# Substitutions in a nanobody against an insect glutaredoxin

A valine on a strand of the target, mitochondrial glutaredoxin-2 from Neoptera, offers a hydrophobic surface that several side chains of the starting nanobody share. The structures and binding changes described here are all computed, and none is measured.

Target sequence: MGSLSSRRIPSPTQVMAATQFVKDAIAHDPIVIFSKSDCGYCQMAKECFDKLKATYKSIDLDKREDMDDIQDALEGITGARSVPRVFVNGVFIGGGSDVRKMSQNGKLEELLKK

Starting nanobody: QVQLQESGGGLVQAGGSLRLSCAASRSLSSFKQMNWYRQPPGMQRELVATITLYGIINYADSVKGRFTISRDRARNTVYLQMNSLKPEDTGVYYCNAWSINRRTREIEEYWGQGTQVTVSS

Numbering is sequential along each chain, without an antibody scheme. That valine is Val91, and the binder meets it with Lys32 of CDR1 and with Thr52, Leu53 and Tyr54 of CDR2. CDR3 lies against the target's helical residues Lys23, Ile26, Ala27 and His28. Each variant is built on the best design so far and compared with it.

## I100F

I100F in CDR3 is strongly disfavored by the calculation. Phenylalanine rests on target Ala27 as isoleucine does, while binder Trp98 gains target Ile77 and binder Tyr54 loses target Ile93. These distant changes suggest that the ring shifts the whole nanobody.

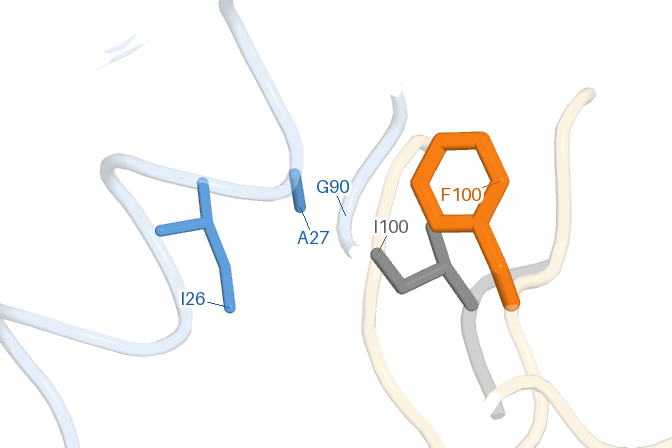
I100F beside target Ile26, Ala27 and Gly90, with the old side chain gray, the new one orange and target residues blue. Dashes in these pictures mark polar contacts in a single prediction; the description keeps to bonds found in a majority of the models.

## Q33L

With Q33L in CDR1, computed binding goes down sharply. Binder Gln33 hydrogen-bonds to the backbone of target Ile77, which a leucine side chain cannot do, and the model no longer places the nanobody reliably.

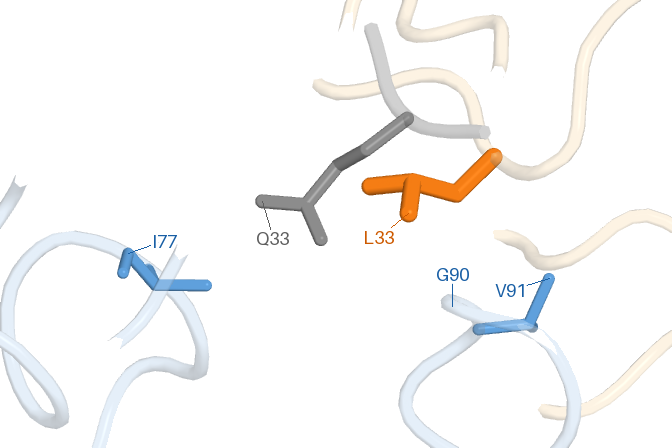
Q33L with target Ile77, Gly90 and Val91.

## Q33I

Q33I is predicted to be severely damaging. The binding mode again becomes uncertain. Two differently shaped hydrocarbons give the same result, which points to the lost amide and its bond to target Ile77.

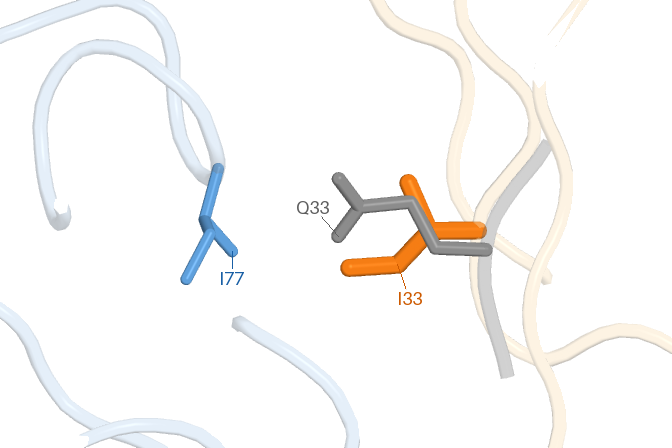
Q33I next to target Ile77.

## Y54I and R105A

The calculation heavily disfavors Y54I in CDR2 with R105A in CDR3. Isoleucine keeps the tyrosine's contacts with target Val91, Ile93 and Leu111, whereas alanine gives up the arginine's packing against target His28 and only grazes it and Ala27. That loss is a plausible cause, but the two effects cannot be separated.

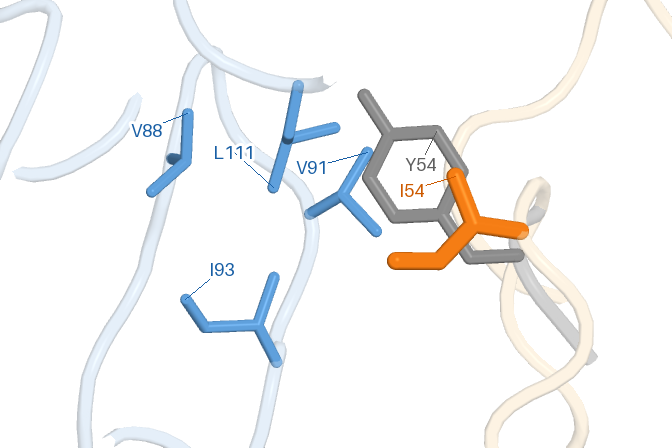
Y54I among target Val88, Val91, Ile93 and Leu111.

## Y54L

Computed binding goes up with Y54L, which is carried forward. Leucine stays against target Val91 and Leu111 and lets go of Ile93. An aliphatic side chain suits this nonpolar patch, though the contacts alone do not explain the gain.

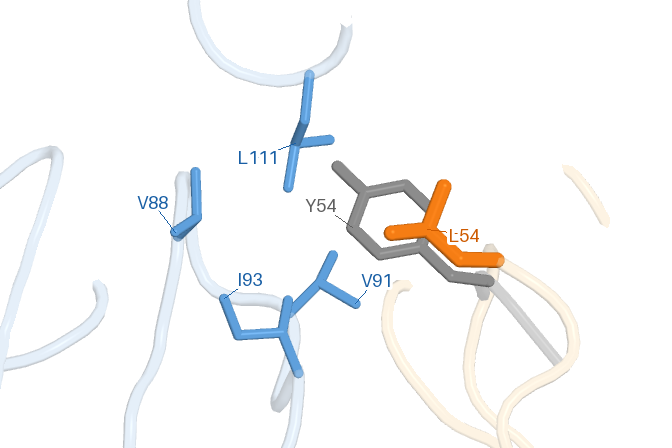
Y54L among target Val88, Val91, Ile93 and Leu111.

## T52I

T52I in CDR2 is predicted to do major damage. Binder Thr52 sits against target Val91, and with isoleucine no dependable complex emerges. The site may need threonine's small size, its hydroxyl or both.

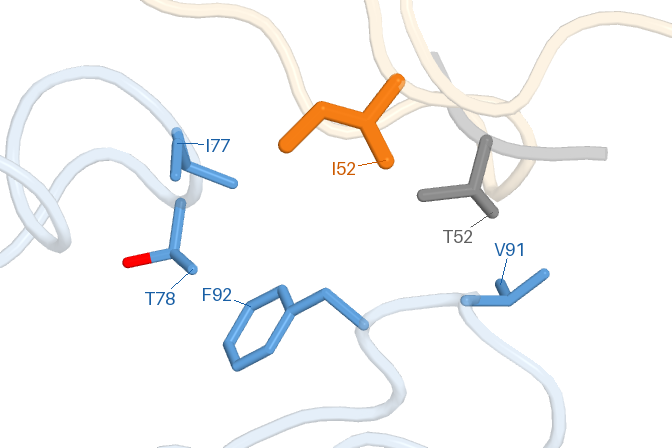
T52I with target Ile77, Thr78, Val91 and Phe92.

## Y59W and I100A

Pairing Y59W in CDR2 with I100A sends computed binding far down. Binder Tyr59 only brushes target Gly79, and tryptophan finds no lasting contact. Alanine loses the isoleucine's hold on target Ala27, although binder Trp98 picks up target Ile77. Shortening residue 100 is the likelier cause, but it is not tested alone.

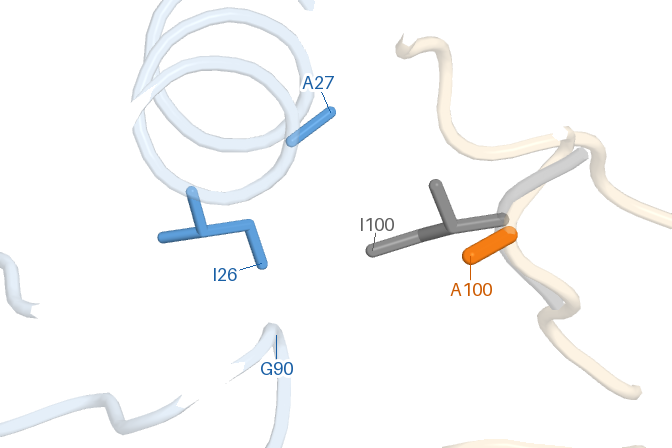
I100A near target Ile26, Ala27 and Gly90.

## N35Q and Y59N

N35Q in CDR1 with Y59N is disfavored by the calculation. The original residues lightly touch target Ile77 and Gly79, respectively, and neither replacement keeps a stable contact. Binder Thr52 gains target Phe92. These small changes leave the decline unexplained.

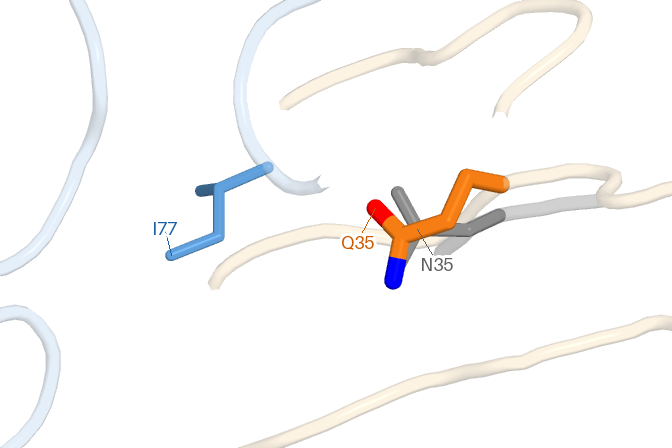
N35Q next to target Ile77.

## L54N and I107F

Together, L54N and the CDR3 substitution I107F are predicted to be very damaging. Asparagine scarcely reaches target Val91, Ile93 and Leu111, and its amide is a poor match for their hydrocarbon. Phenylalanine keeps the isoleucine's contact with target Lys23 but not Ala27, and binder Trp98 loses Lys23. Either substitution could contribute.

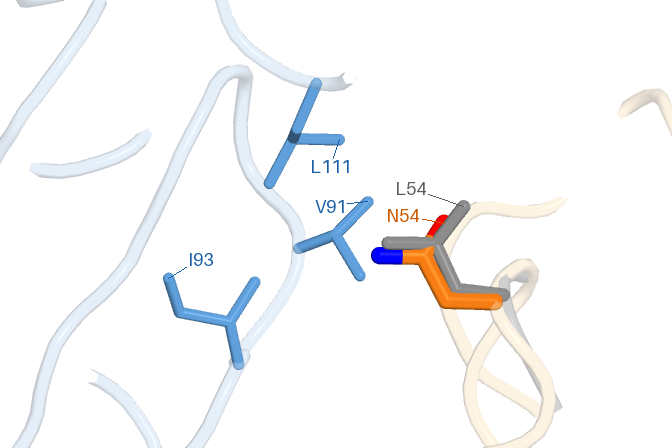
L54N facing target Val91, Ile93 and Leu111.

## T52D and I100F

Computed binding falls steeply with T52D plus I100F. The model cannot settle on a complex, leaving the former contacts with target Val91 and Ala27 in doubt. A charge beside valine is probably costly, but I100F is already strongly disfavored alone in the starting design.

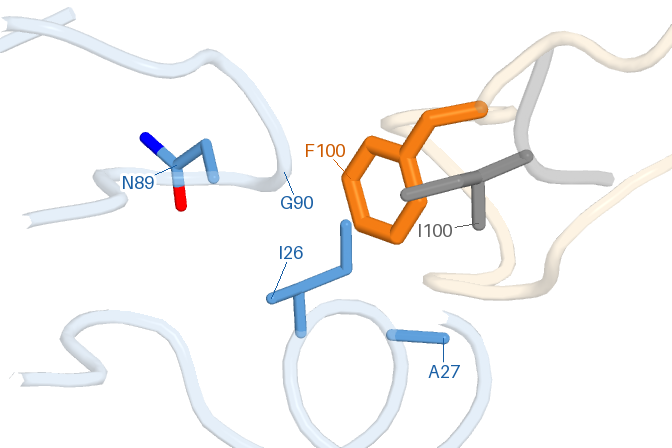
I100F with target Ile26, Ala27, Asn89 and Gly90.

## W98Y and I107F

The calculation favors W98Y with I107F, both in CDR3, and the pair joins the best design so far. Tyrosine keeps the tryptophan's contact with target Ile26, gives up Lys23 and adds a hydrogen bond to the Gly90 backbone. Phenylalanine covers target Lys23 and Ile26, where isoleucine meets Lys23 and Ala27. Binder Lys32 also gains target Gly90.

The two rings appear to complement each other, though neither can be credited alone. Since I107F is acceptable here, L54N looks the likelier source of the earlier loss.

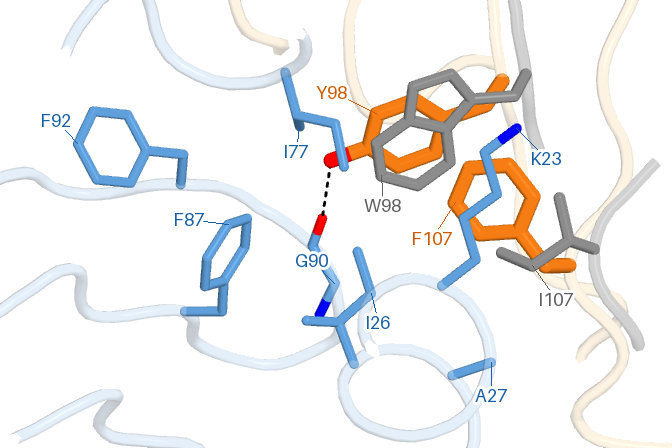
W98Y and I107F with target Lys23, Ile26, Ala27, Ile77, Phe87, Gly90 and Phe92.

## L28I

L28I in CDR1 is predicted to be tolerated, with essentially no change, and is not kept. Neither side chain has a persistent target contact, so a neutral result is reasonable.

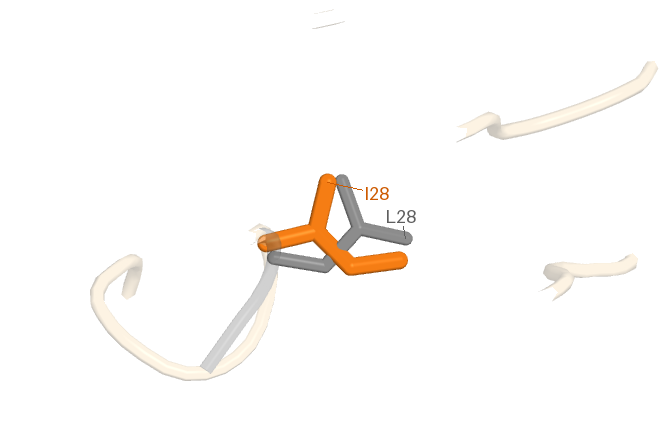
L28I, with no target residue near enough to draw.

## N35T and E106K

N35T with the CDR3 substitution E106K is predicted to be advantageous, and both are kept. Threonine drops the asparagine's faint contact with target Ile77, and lysine skims target Ala27 just as glutamate does. Framework Leu47 of the binder gains target Ile77 and Gly79, while binder Arg105 loses a hydrogen bond to the target's Ala27 backbone. The benefit may be indirect, through a closer fit of the framework, and cannot be assigned to either substitution.

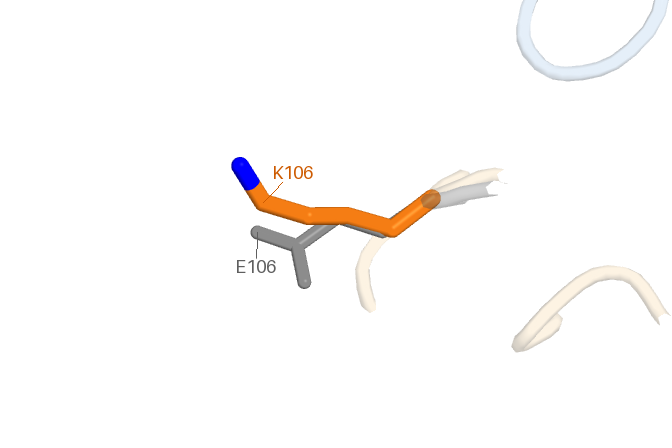
E106K, with no target residue close enough to show.

## Y98N

Y98N brings a large drop in computed binding. Asparagine retains neither the packing against target Ile26 nor the hydrogen bond to Gly90. It is probably too short to stand in for the ring and its hydroxyl.

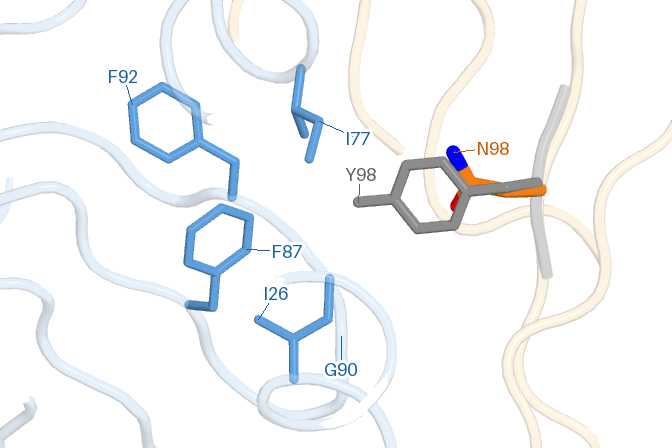
Y98N with target Ile26, Ile77, Phe87, Gly90 and Phe92.

## F107Y

Computed binding holds about level with F107Y, so phenylalanine stays. Both rings lie against target Lys23 and Ile26, and the extra hydroxyl seems to add little.

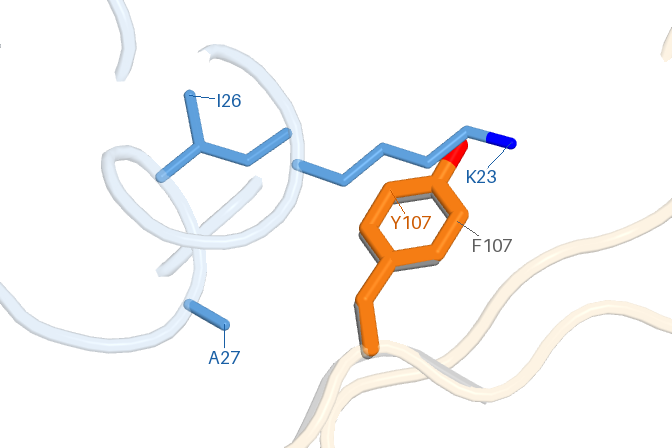
F107Y beside target Lys23, Ile26 and Ala27.

## T52P and Y98L

T52P with Y98L is strongly disfavored by the calculation. No trustworthy placement remains. Proline could distort CDR2 where it meets target Val91, and leucine lacks the hydroxyl to bond with target Gly90, so either could be responsible.

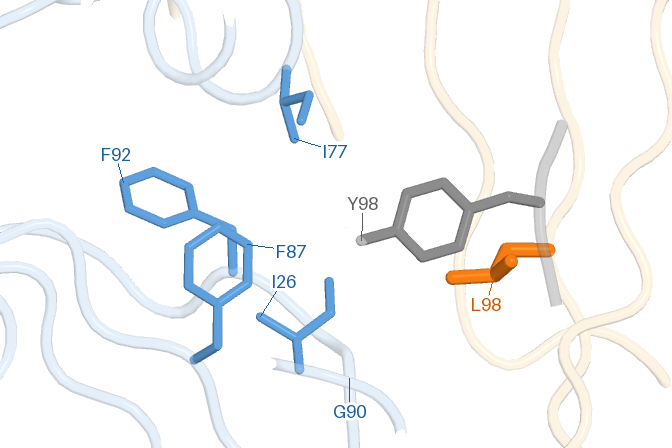
Y98L with target Ile26, Ile77, Phe87, Gly90 and Phe92.

## F107Y and E109R

Combining F107Y with E109R in CDR3 is predicted to be highly damaging. The nanobody's position becomes uncertain. Because F107Y alone is neutral, the evidence points to E109R. Binder Glu109 forms a salt bridge with target Lys23, and arginine would turn that attraction into repulsion.

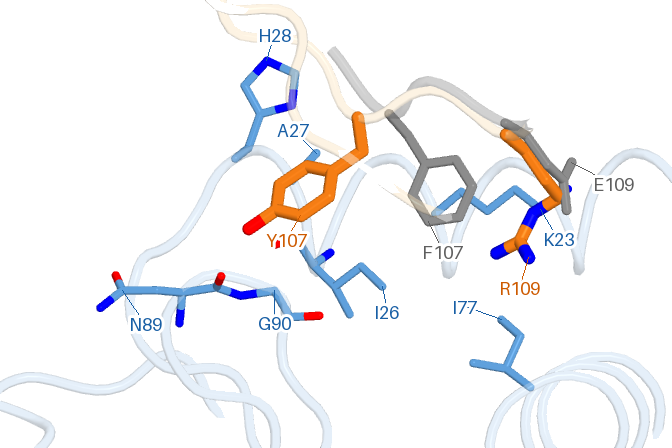
F107Y and E109R laid onto the earlier design's pose, with target residues including Lys23, Ile26, Ala27 and His28.

## T52M and Y98V

Computed binding goes down a long way with T52M and Y98V. The model again yields no convincing complex. Methionine may crowd target Val91, while valine probably cannot reach from target Ile26 to Gly90 as tyrosine does. Their separate costs are unknown.

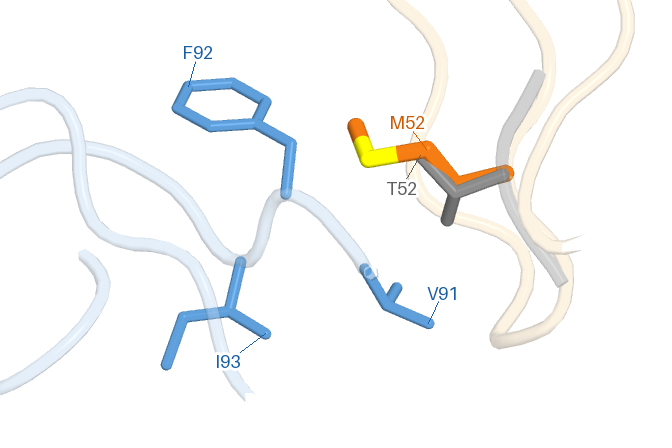
T52M laid onto the earlier design's pose, with target Val91, Phe92 and Ile93.

## K32Y

The calculation disfavors K32Y in CDR1. Tyrosine preserves the lysine's packing on target Gly90 and Val91 but loses its hydrogen bond to the Asn89 backbone. Binder Thr52 moves from target Val91 to Phe92, and binder Leu54 loses target Leu111. The ring seems both to remove a polar anchor and to displace CDR2.

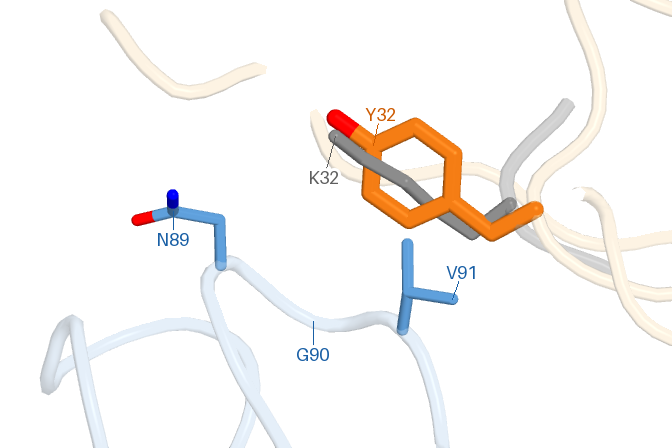
K32Y with target Asn89, Gly90 and Val91.

## The resulting design

The best design overall carries N35T, Y54L, W98Y, E106K and I107F. Its predicted binding is far better than that of the starting nanobody, and its interface is modelled with confidence.

Final nanobody: QVQLQESGGGLVQAGGSLRLSCAASRSLSSFKQMTWYRQPPGMQRELVATITLLGIINYADSVKGRFTISRDRARNTVYLQMNSLKPEDTGVYYCNAYSINRRTRKFEEYWGQGTQVTVSS

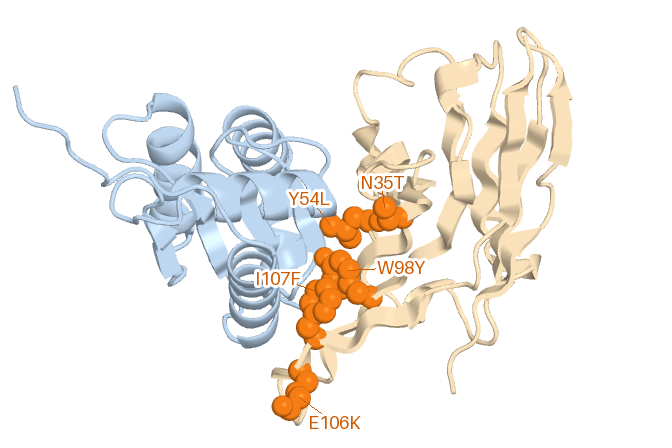
The whole final complex, with the target pale blue, the binder pale orange and the side chains that differ from the start as orange spheres.

## What this target wants from a binder

The predictions favor polar side chains that reach the target's backbone: binder Lys32 to Asn89, Gln33 to Ile77 and Tyr98 to Gly90. Binder Tyr37 and Arg105 make similar bonds to target Gly76 and His28, though neither is varied alone.

Around target Val91 and Leu111, they favor a small threonine at binder position 52 and leucine at 54, with binder Ile56 covering target Ile93. Along the helix from target Lys23 to Ala27, they favor tyrosine at binder position 98, isoleucine at 100, either phenylalanine or tyrosine at 107, and glutamate at 109 opposite the lysine. Thr35 and Lys106 are supported only as a pair.

The changes to avoid, by the same predictions, are hydrophobic replacements at binder positions 32 and 33, a ring at 100, a short side chain at 98 and a positive charge at 109. Every variant that replaces Thr52 also fares much worse in the calculation, although only isoleucine is tried there alone.